# Minibinder variants against a Sphingobacteriaceae histidine phosphotransferase

The target was a histidine phosphotransferase from Sphingobacteriaceae.

Target sequence: MLTDQRPLDFSYLIQMVGDDKTFLIDFFEAFILQTPVYLAEMADALLKENWSKVANSVHKIKPTFSYIGRNDVKEFVQAIEDHARNKIALETIQADVERLKLICVIICQQLELEKNKLTSKQ

Starting binder: SKYMNEEEQKKLLEELLKIVDEQAEADKKEYGEDSDVYKDLLKDYDIAVERVLSGEVKIPKGMTAQMLYILLIFISAN

Predicted complex (target, then binder):
């Protein structure tokens, strides 16, 4: 079901915007640069037990996982959002956020490799 | 130049704002006008649009409004 590493799939993203290498590179770069910022904000909100901000932070990044073909991660983060927003199973959120961080490190490594493929013209 | 000039950027922003307005309306219906999540989403849209308008984000030629919309979450990051 949820795995830490899975091959990425950009077919949904390409369907929405076309197969534009320049855009794909820009999207990969933006994801790599900004996802750690959102995760840090989420971790800070969690530390302060600001459950609304945890939920809102998760909500904002949730669609990005569909764009890279990680719908299993999208569903995982949907559960985090629901728990934080409804204040249910709050004790699980810290471990779930830590797992999300590890998953995103792997995704960013994969996106760096994909970006390099597009820039190498091979 | 590989980046948009001022006139191209203004036209793109007009198209982007139509997409943002449609999404904001959908967000309002889903979460309610008074909800914290809706208000926070509107703030993020405003931040991202403002960064594009200020020239803080340089826009490559060929960028479409749909493309820029997909990037908005990343543009609005603090």
């Amino acid at each position: 079901m949820l795995t830490d590493q899975r091959p990425l799939d950009f077919s949904y993203l390409i369907q929405m915007v076309g197969d534009d290498k320049t855009f794909l590179i820009d999207f990969f770069e933006a994801f790599i640069l900004q996802t750690p910022v959102y995760l840090a904000e989420m971790a800070d909100a969690l530390l302060k037990e600001n459950w609304s901000k945890v939920a809102n932070s998760v909500h904002k990044i949730k669609p990005t996982f569909s764009y890279i073909g990680r719908n299993d991660v999208k569903e995982f983060v949907q559960a985090i959002e629901d728990h934080a927003r409804n204040k249910i199973a709050l004790e699980t959120i810290q471990a779930d956020v830590e797992r999300l961080k590890l998953i995103c490190v792997i995704i960013c490594q994969q996106l760096e490799l994909e970006k390099n493929k597009l820039t190498s013209k091979q | 130049s590989k980046y948009m000039n001022e006139e191209e950027q203004k036209k793109l922003l007009e198209e982007l704002l139509k997409i943002v307005d449609e999404q904001a309306e959908a967000d309002k219906k889903e979460y309610g006008e008074d909800s914290d999540v809706y208000k926070d989403l509107l703030k993020d849209y405003d931040i991202a649009v403002e960064r594009v308008l200020s020239g803080e984000v340089k826009i490559p030629k060929g960028m479409t409004a749909q493309m820029l919309y997909i990037l908005l979450i990343f543009i609005s990051a603090n």

All structures and outcomes described here were computed predictions, and none was tested in the laboratory.

## 1. Ile70Trp

Ile70Trp changed a residue in binder helix 3 that lay against the target's Leu13, Met16, Phe23, Phe27 and Tyr67. Predicted binding was greatly reduced, and the starting binder remained the parent sequence. The variant could not be placed reliably on the target, perhaps because the indole ring was too large for this hydrophobic pocket.

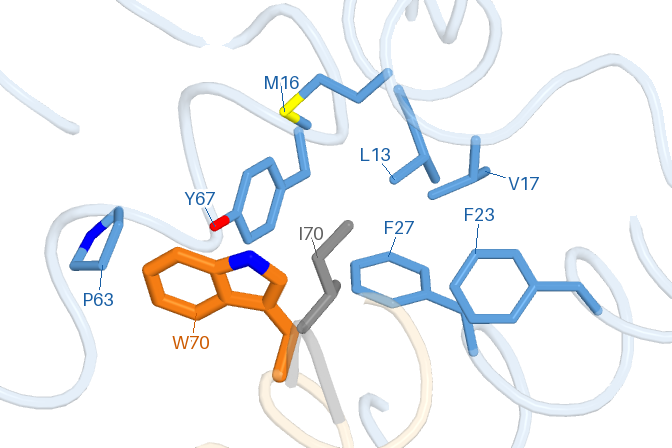
Ile70Trp overlaid on the parent's pose, with the old side chain gray, the new one orange and target residues, including Leu13, Phe23 and Phe27, blue. Dashes in these pictures mark polar contacts in a single prediction; the discussion ignores those that don't recur across predictions.

## 2. Ile73Lys

Ile73Lys replaced a helix 3 residue that touched target Tyr38 and Lys60 and made a backbone hydrogen bond to Tyr38. The modelled interaction got much weaker. Lysine kept that bond, but its side chain met target Pro63 instead, and binder Ser76 lost its hydrogen bond to Tyr38. The missing nonpolar contact with the Tyr38 ring was a likely cause, possibly compounded by positive charge near Lys60.

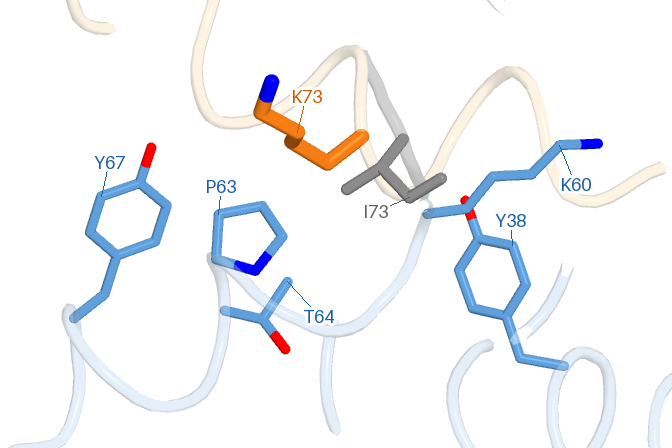
Ile73Lys beside target Tyr38, Lys60 and Pro63.

## 3. Ser76Phe

Ser76Phe removed a hydroxyl at the end of helix 3 that hydrogen-bonded to target Tyr38. The variant was inferior by the score. Phenylalanine leaned on target Lys60, which lost its salt bridge with binder Asp40 and its contact with binder Ile73. The ring may have crowded this area more than new contacts elsewhere could offset.

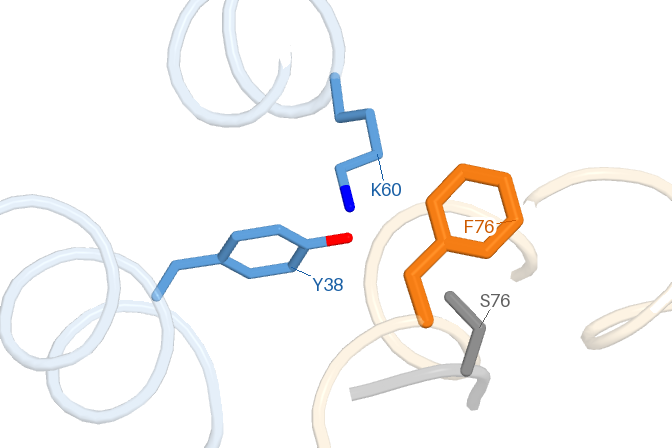
Ser76Phe with target Tyr38 and Lys60.

## 4. Leu41Gln

Leu41Gln put an amide in helix 2, where leucine had rested on target His59. Predicted binding improved, and this variant became the parent sequence. Glutamine made no lasting target contact, but binder Tyr31 gained a hydrogen bond to target Glu81 and contact with target Arg85, while a few other contacts lapsed. The benefit was probably indirect, with Tyr31 settling better against this polar patch.

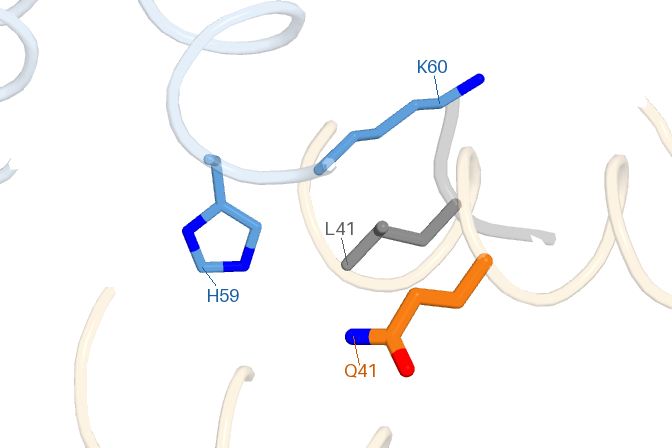
Leu41Gln near target His59 and Lys60.

## 5. Ile73Met

Ile73Met replaced an isoleucine that now touched target Tyr38, Lys60 and Ile61, its backbone still bonded to Tyr38. The result was far inferior to the parent sequence by the score. Methionine only grazed Tyr38, and binder Ile70, Phe74 and Ala77 lost contact with target Leu13, Phe27 and Gln34, respectively. Although hydrophobic, the longer, flexible chain apparently seated helix 3 poorly.

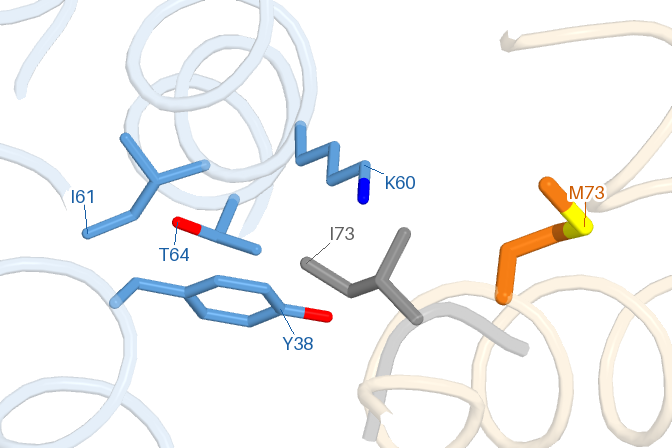
Ile73Met among target Tyr38, Lys60, Ile61 and Thr64.

## 6. Met67Ser

Met67Ser shortened a helix 3 side chain that spanned target Val17, Asp20 and Phe23. It made the modelled interaction far weaker. Serine reached only Val17, and binder Val37 lost contact with target His59. A small polar residue presumably could not cover the largely nonpolar surface that methionine had buried.

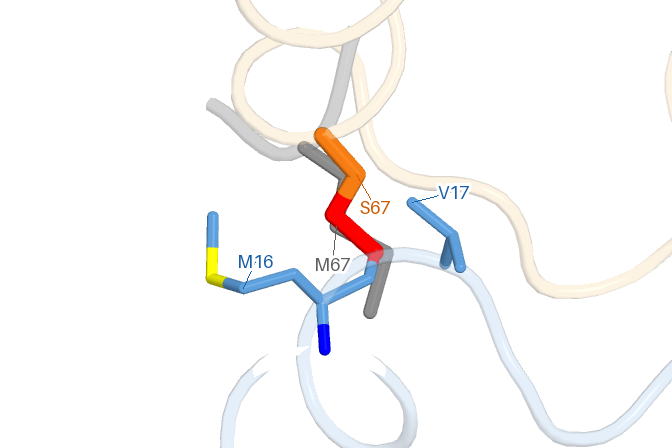
Met67Ser near target Met16 and Val17, with the old binder superimposed on the new pose.

## 7. Ile73Pro

Ile73Pro put a cyclic residue at the helix 3 position facing target Tyr38, Lys60 and Ile61. Predicted binding was essentially unchanged, and the parent sequence was retained. Proline gave up Lys60 and Ile61 but kept both the packing and the backbone bond with Tyr38, while binder Met63 gained contact with target Phe23. Since lysine and methionine had both lost close packing on Tyr38, that contact seemed to matter most here.

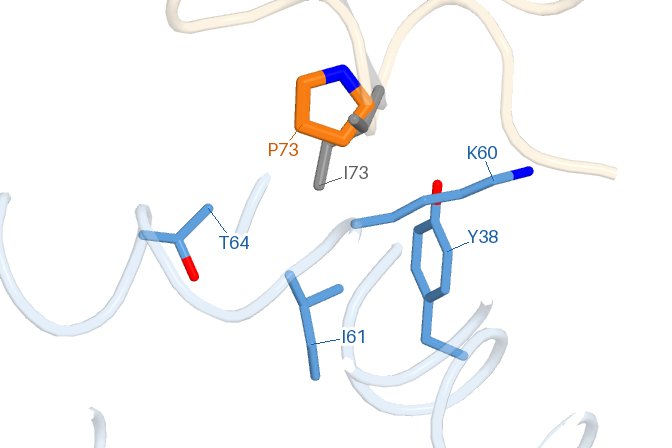
Ile73Pro facing target Tyr38, Lys60 and Ile61.

## 8. Ala77Phe

Ala77Phe enlarged a loop residue just past helix 3 that touched target Gln34 and Tyr38. The variant was level with the parent sequence by the score and was not kept. The ring extended to the target's Val37 and Glu41, and hydrogen bonds formed elsewhere, but binder Ile73 lost its backbone bond to Tyr38. The changes may have cancelled, or extra contact at this edge may have been worth little.

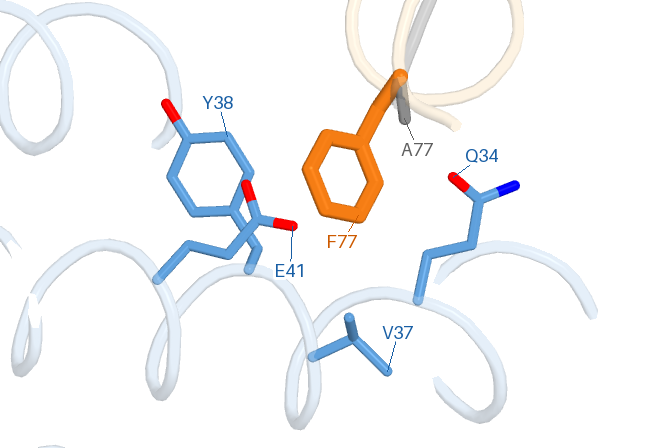
Ala77Phe alongside target Gln34, Val37, Tyr38 and Glu41.

## 9. Leu71Trp

Leu71Trp altered a helix 3 residue nestled against target Phe23 and Phe27. Predicted binding was sharply reduced. Tryptophan merely brushed Phe23, binder Ile70 lost target Leu13, and binder Ile73 came away from target Tyr38. The bulky ring probably failed to fit and disturbed the helix's neighbouring contacts.

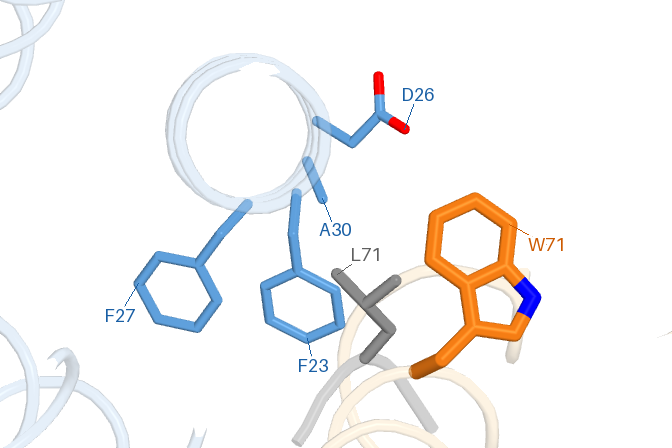
Leu71Trp with target Phe23, Asp26, Phe27 and Ala30.

## 10. Ile70Leu

Ile70Leu substituted an isomer for the isoleucine held by target Leu13, Phe23, Phe27 and Tyr67. The modelled interaction became much weaker. Leucine retained only Phe23 and Tyr67, and binder Ile73 lost target Lys60 and Ile61. Together with the tryptophan result, this suggested that the pocket depended on isoleucine's β-branched shape as well as its hydrophobicity.

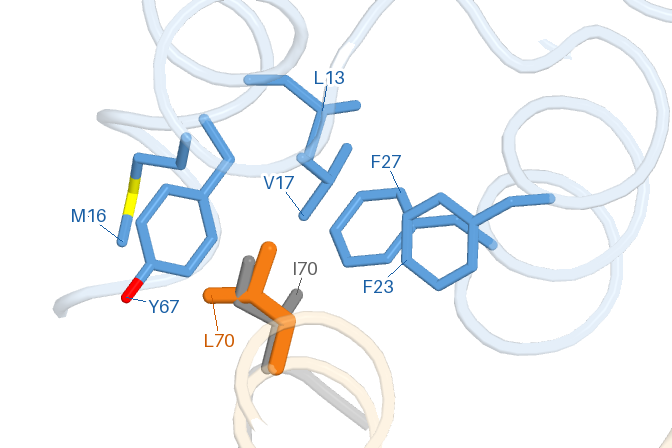
Ile70Leu among target Leu13, Phe23, Phe27 and Tyr67.

## 11. Ser76Asp

Ser76Asp placed a negative charge at the end of helix 3, where serine now only skimmed target Tyr38. Predicted binding was reduced. Aspartate found no stable partner, and binder Tyr31 lost its contacts with target His59, Glu81 and Arg85. The local contacts did not explain that change, though both edits at position 76 were consistent with a preference for a small, neutral residue.

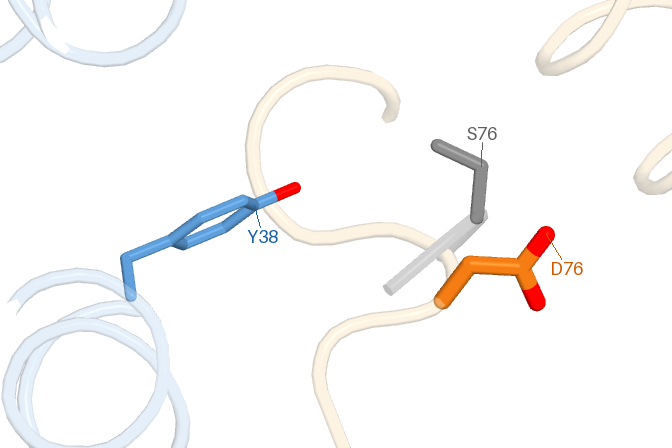
Ser76Asp next to target Tyr38.

## 12. Ala77Met

Ala77Met lengthened the loop residue lying on target Gln34 and Tyr38. The modelled interaction was about as strong as before, so alanine stayed. Methionine added the target's Val37, while binder Ile73 again lost its backbone bond to Tyr38. As with phenylalanine, there seemed to be room for bulk but no net reward.

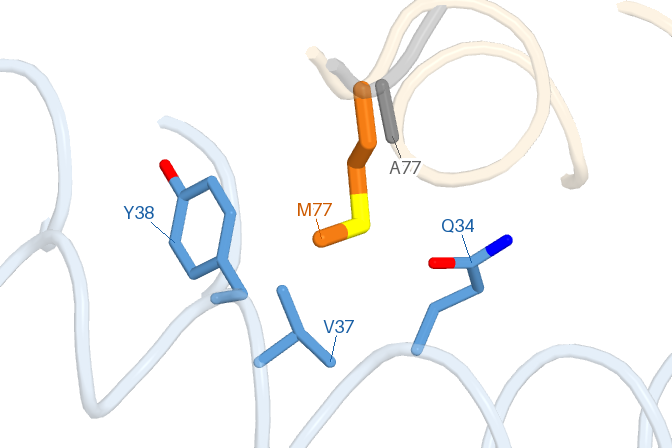
Ala77Met beside target Gln34, Val37 and Tyr38.

## 13. Met67Ala

Met67Ala trimmed the side chain covering target Val17, Asp20 and Phe23 to a methyl group. By the score, this variant was far inferior. No dependable binding pose emerged, so its contacts could not be read. Because alanine and serine both fared badly, the loss of methionine's reach was a likelier explanation than serine's polarity.

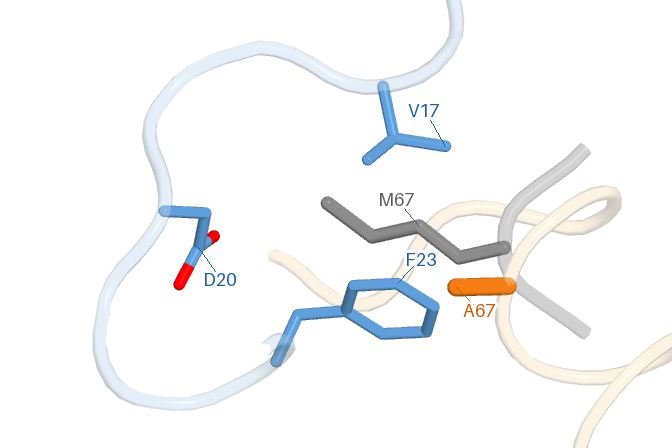
Met67Ala overlaid on the parent's pose, with target Val17, Asp20 and Phe23.

## 14. Tyr69Arg

Tyr69Arg changed a helix 3 residue in marginal contact with target Tyr67. It left predicted binding about the same and was not carried forward. Arginine formed a hydrogen bond to Tyr67, which may have been worth little more than the bonds to water it replaced.

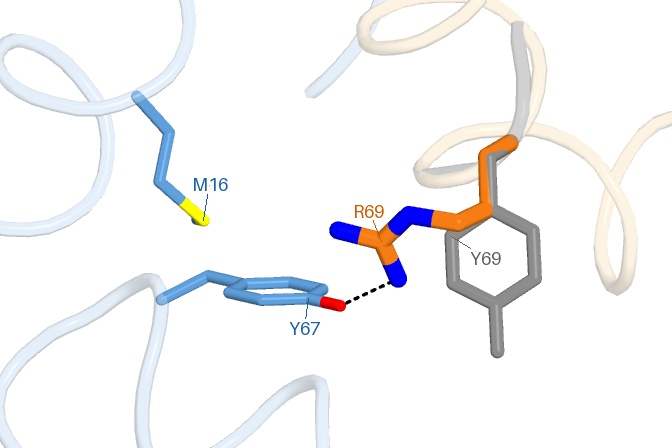
Tyr69Arg near target Met16 and Tyr67.

## 15. Met63Tyr

Met63Tyr introduced an aromatic ring in the loop before helix 3, where methionine had scarcely reached target Phe23. The modelled interaction got stronger, and the edit joined Leu41Gln in the parent sequence. Tyrosine lay against Phe23 and hydrogen-bonded to target Asp26, while binder Pro60 and Gln66 gained contact with target Thr22 and Val17, respectively. Its ring and hydroxyl likely suited the adjacent aromatic and acidic residues, helping to anchor the loop.

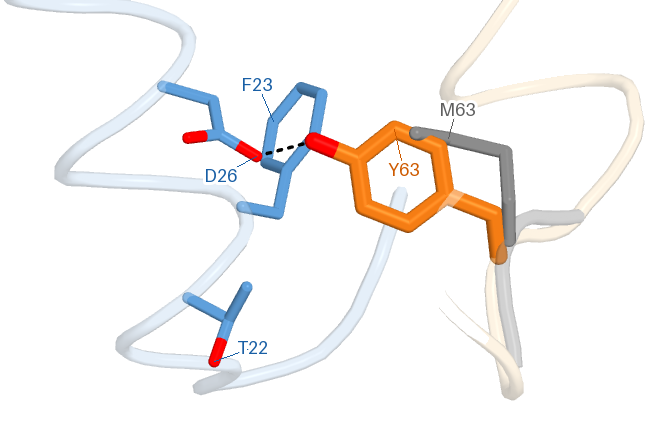
Met63Tyr with target Thr22, Phe23 and Asp26.

## 16. Asp44Glu

Asp44Glu extended the helix 2 side chain that formed a salt bridge with target Lys60. The variant was comparable by the score, and the parent sequence stood. Glutamate preserved the bridge, and binder Asp40 gained contact with Lys60. The flexible lysine could probably accommodate either length of acid.

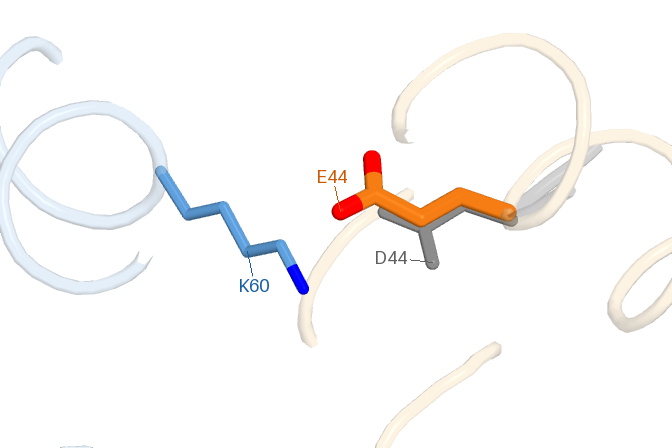
Asp44Glu opposite target Lys60.

## 17. Ile73Pro

Ile73Pro recurred with binder Tyr63 present, again replacing the isoleucine that touched target Tyr38, Lys60 and Ile61. Predicted binding hardly moved, and isoleucine was retained. Proline once more kept only the packing and backbone bond with Tyr38, supporting the inference that this was the position's main partner.

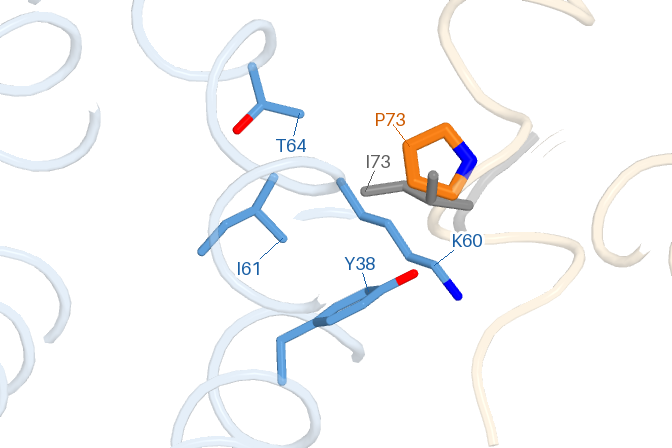
Ile73Pro with target Tyr38, Lys60, Ile61 and Thr64.

## The best design and what the target favored

The best design carried Leu41Gln and Met63Tyr. Its predicted binding was greatly improved over the start, and its interface was modelled with confidence.

Final binder: SKYMNEEEQKKLLEELLKIVDEQAEADKKEYGEDSDVYKDQLKDYDIAVERVLSGEVKIPKGYTAQMLYILLIFISAN

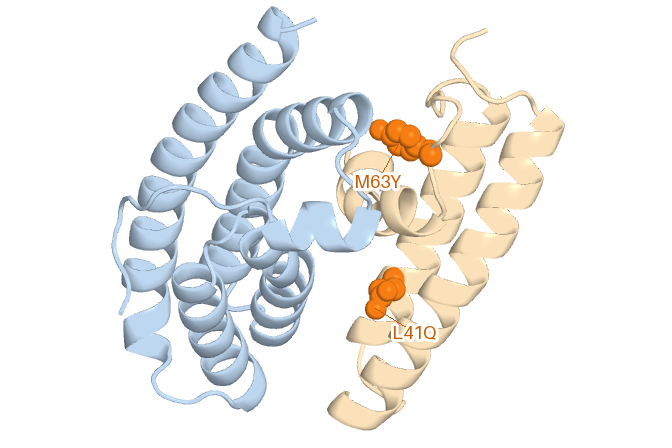
The final complex, with the target pale blue, the binder pale orange and the side chains changed by Leu41Gln and Met63Tyr as orange spheres.

The predictions favored a closely fitted hydrophobic face on binder helix 3: a long methionine at 67 across target Val17 and Phe23, isoleucine at 70 in the pocket lined by target Leu13, Phe23, Phe27 and Tyr67, and leucine at 71 against the same phenylalanines. Position 73 needed a compact nonpolar residue, isoleucine or proline, on target Tyr38. Binder Phe74 lay against target Phe27, Ala30, Phe31, Gln34 and Thr64 but was never varied.

Around that core, the predictions favored tyrosine at binder position 63, pairing with target Phe23 and Asp26, and glutamine over leucine at 41, with binder Tyr31 engaging target His59, Glu81 and Arg85. Either acid at 44 served target Lys60, while extra bulk at 77 or arginine at 69 brought no clear gain. The changes to avoid were short side chains at 67, tryptophan at 70 or 71, even leucine at 70, long flexible chains at 73, and a bulky or acidic replacement for serine at 76.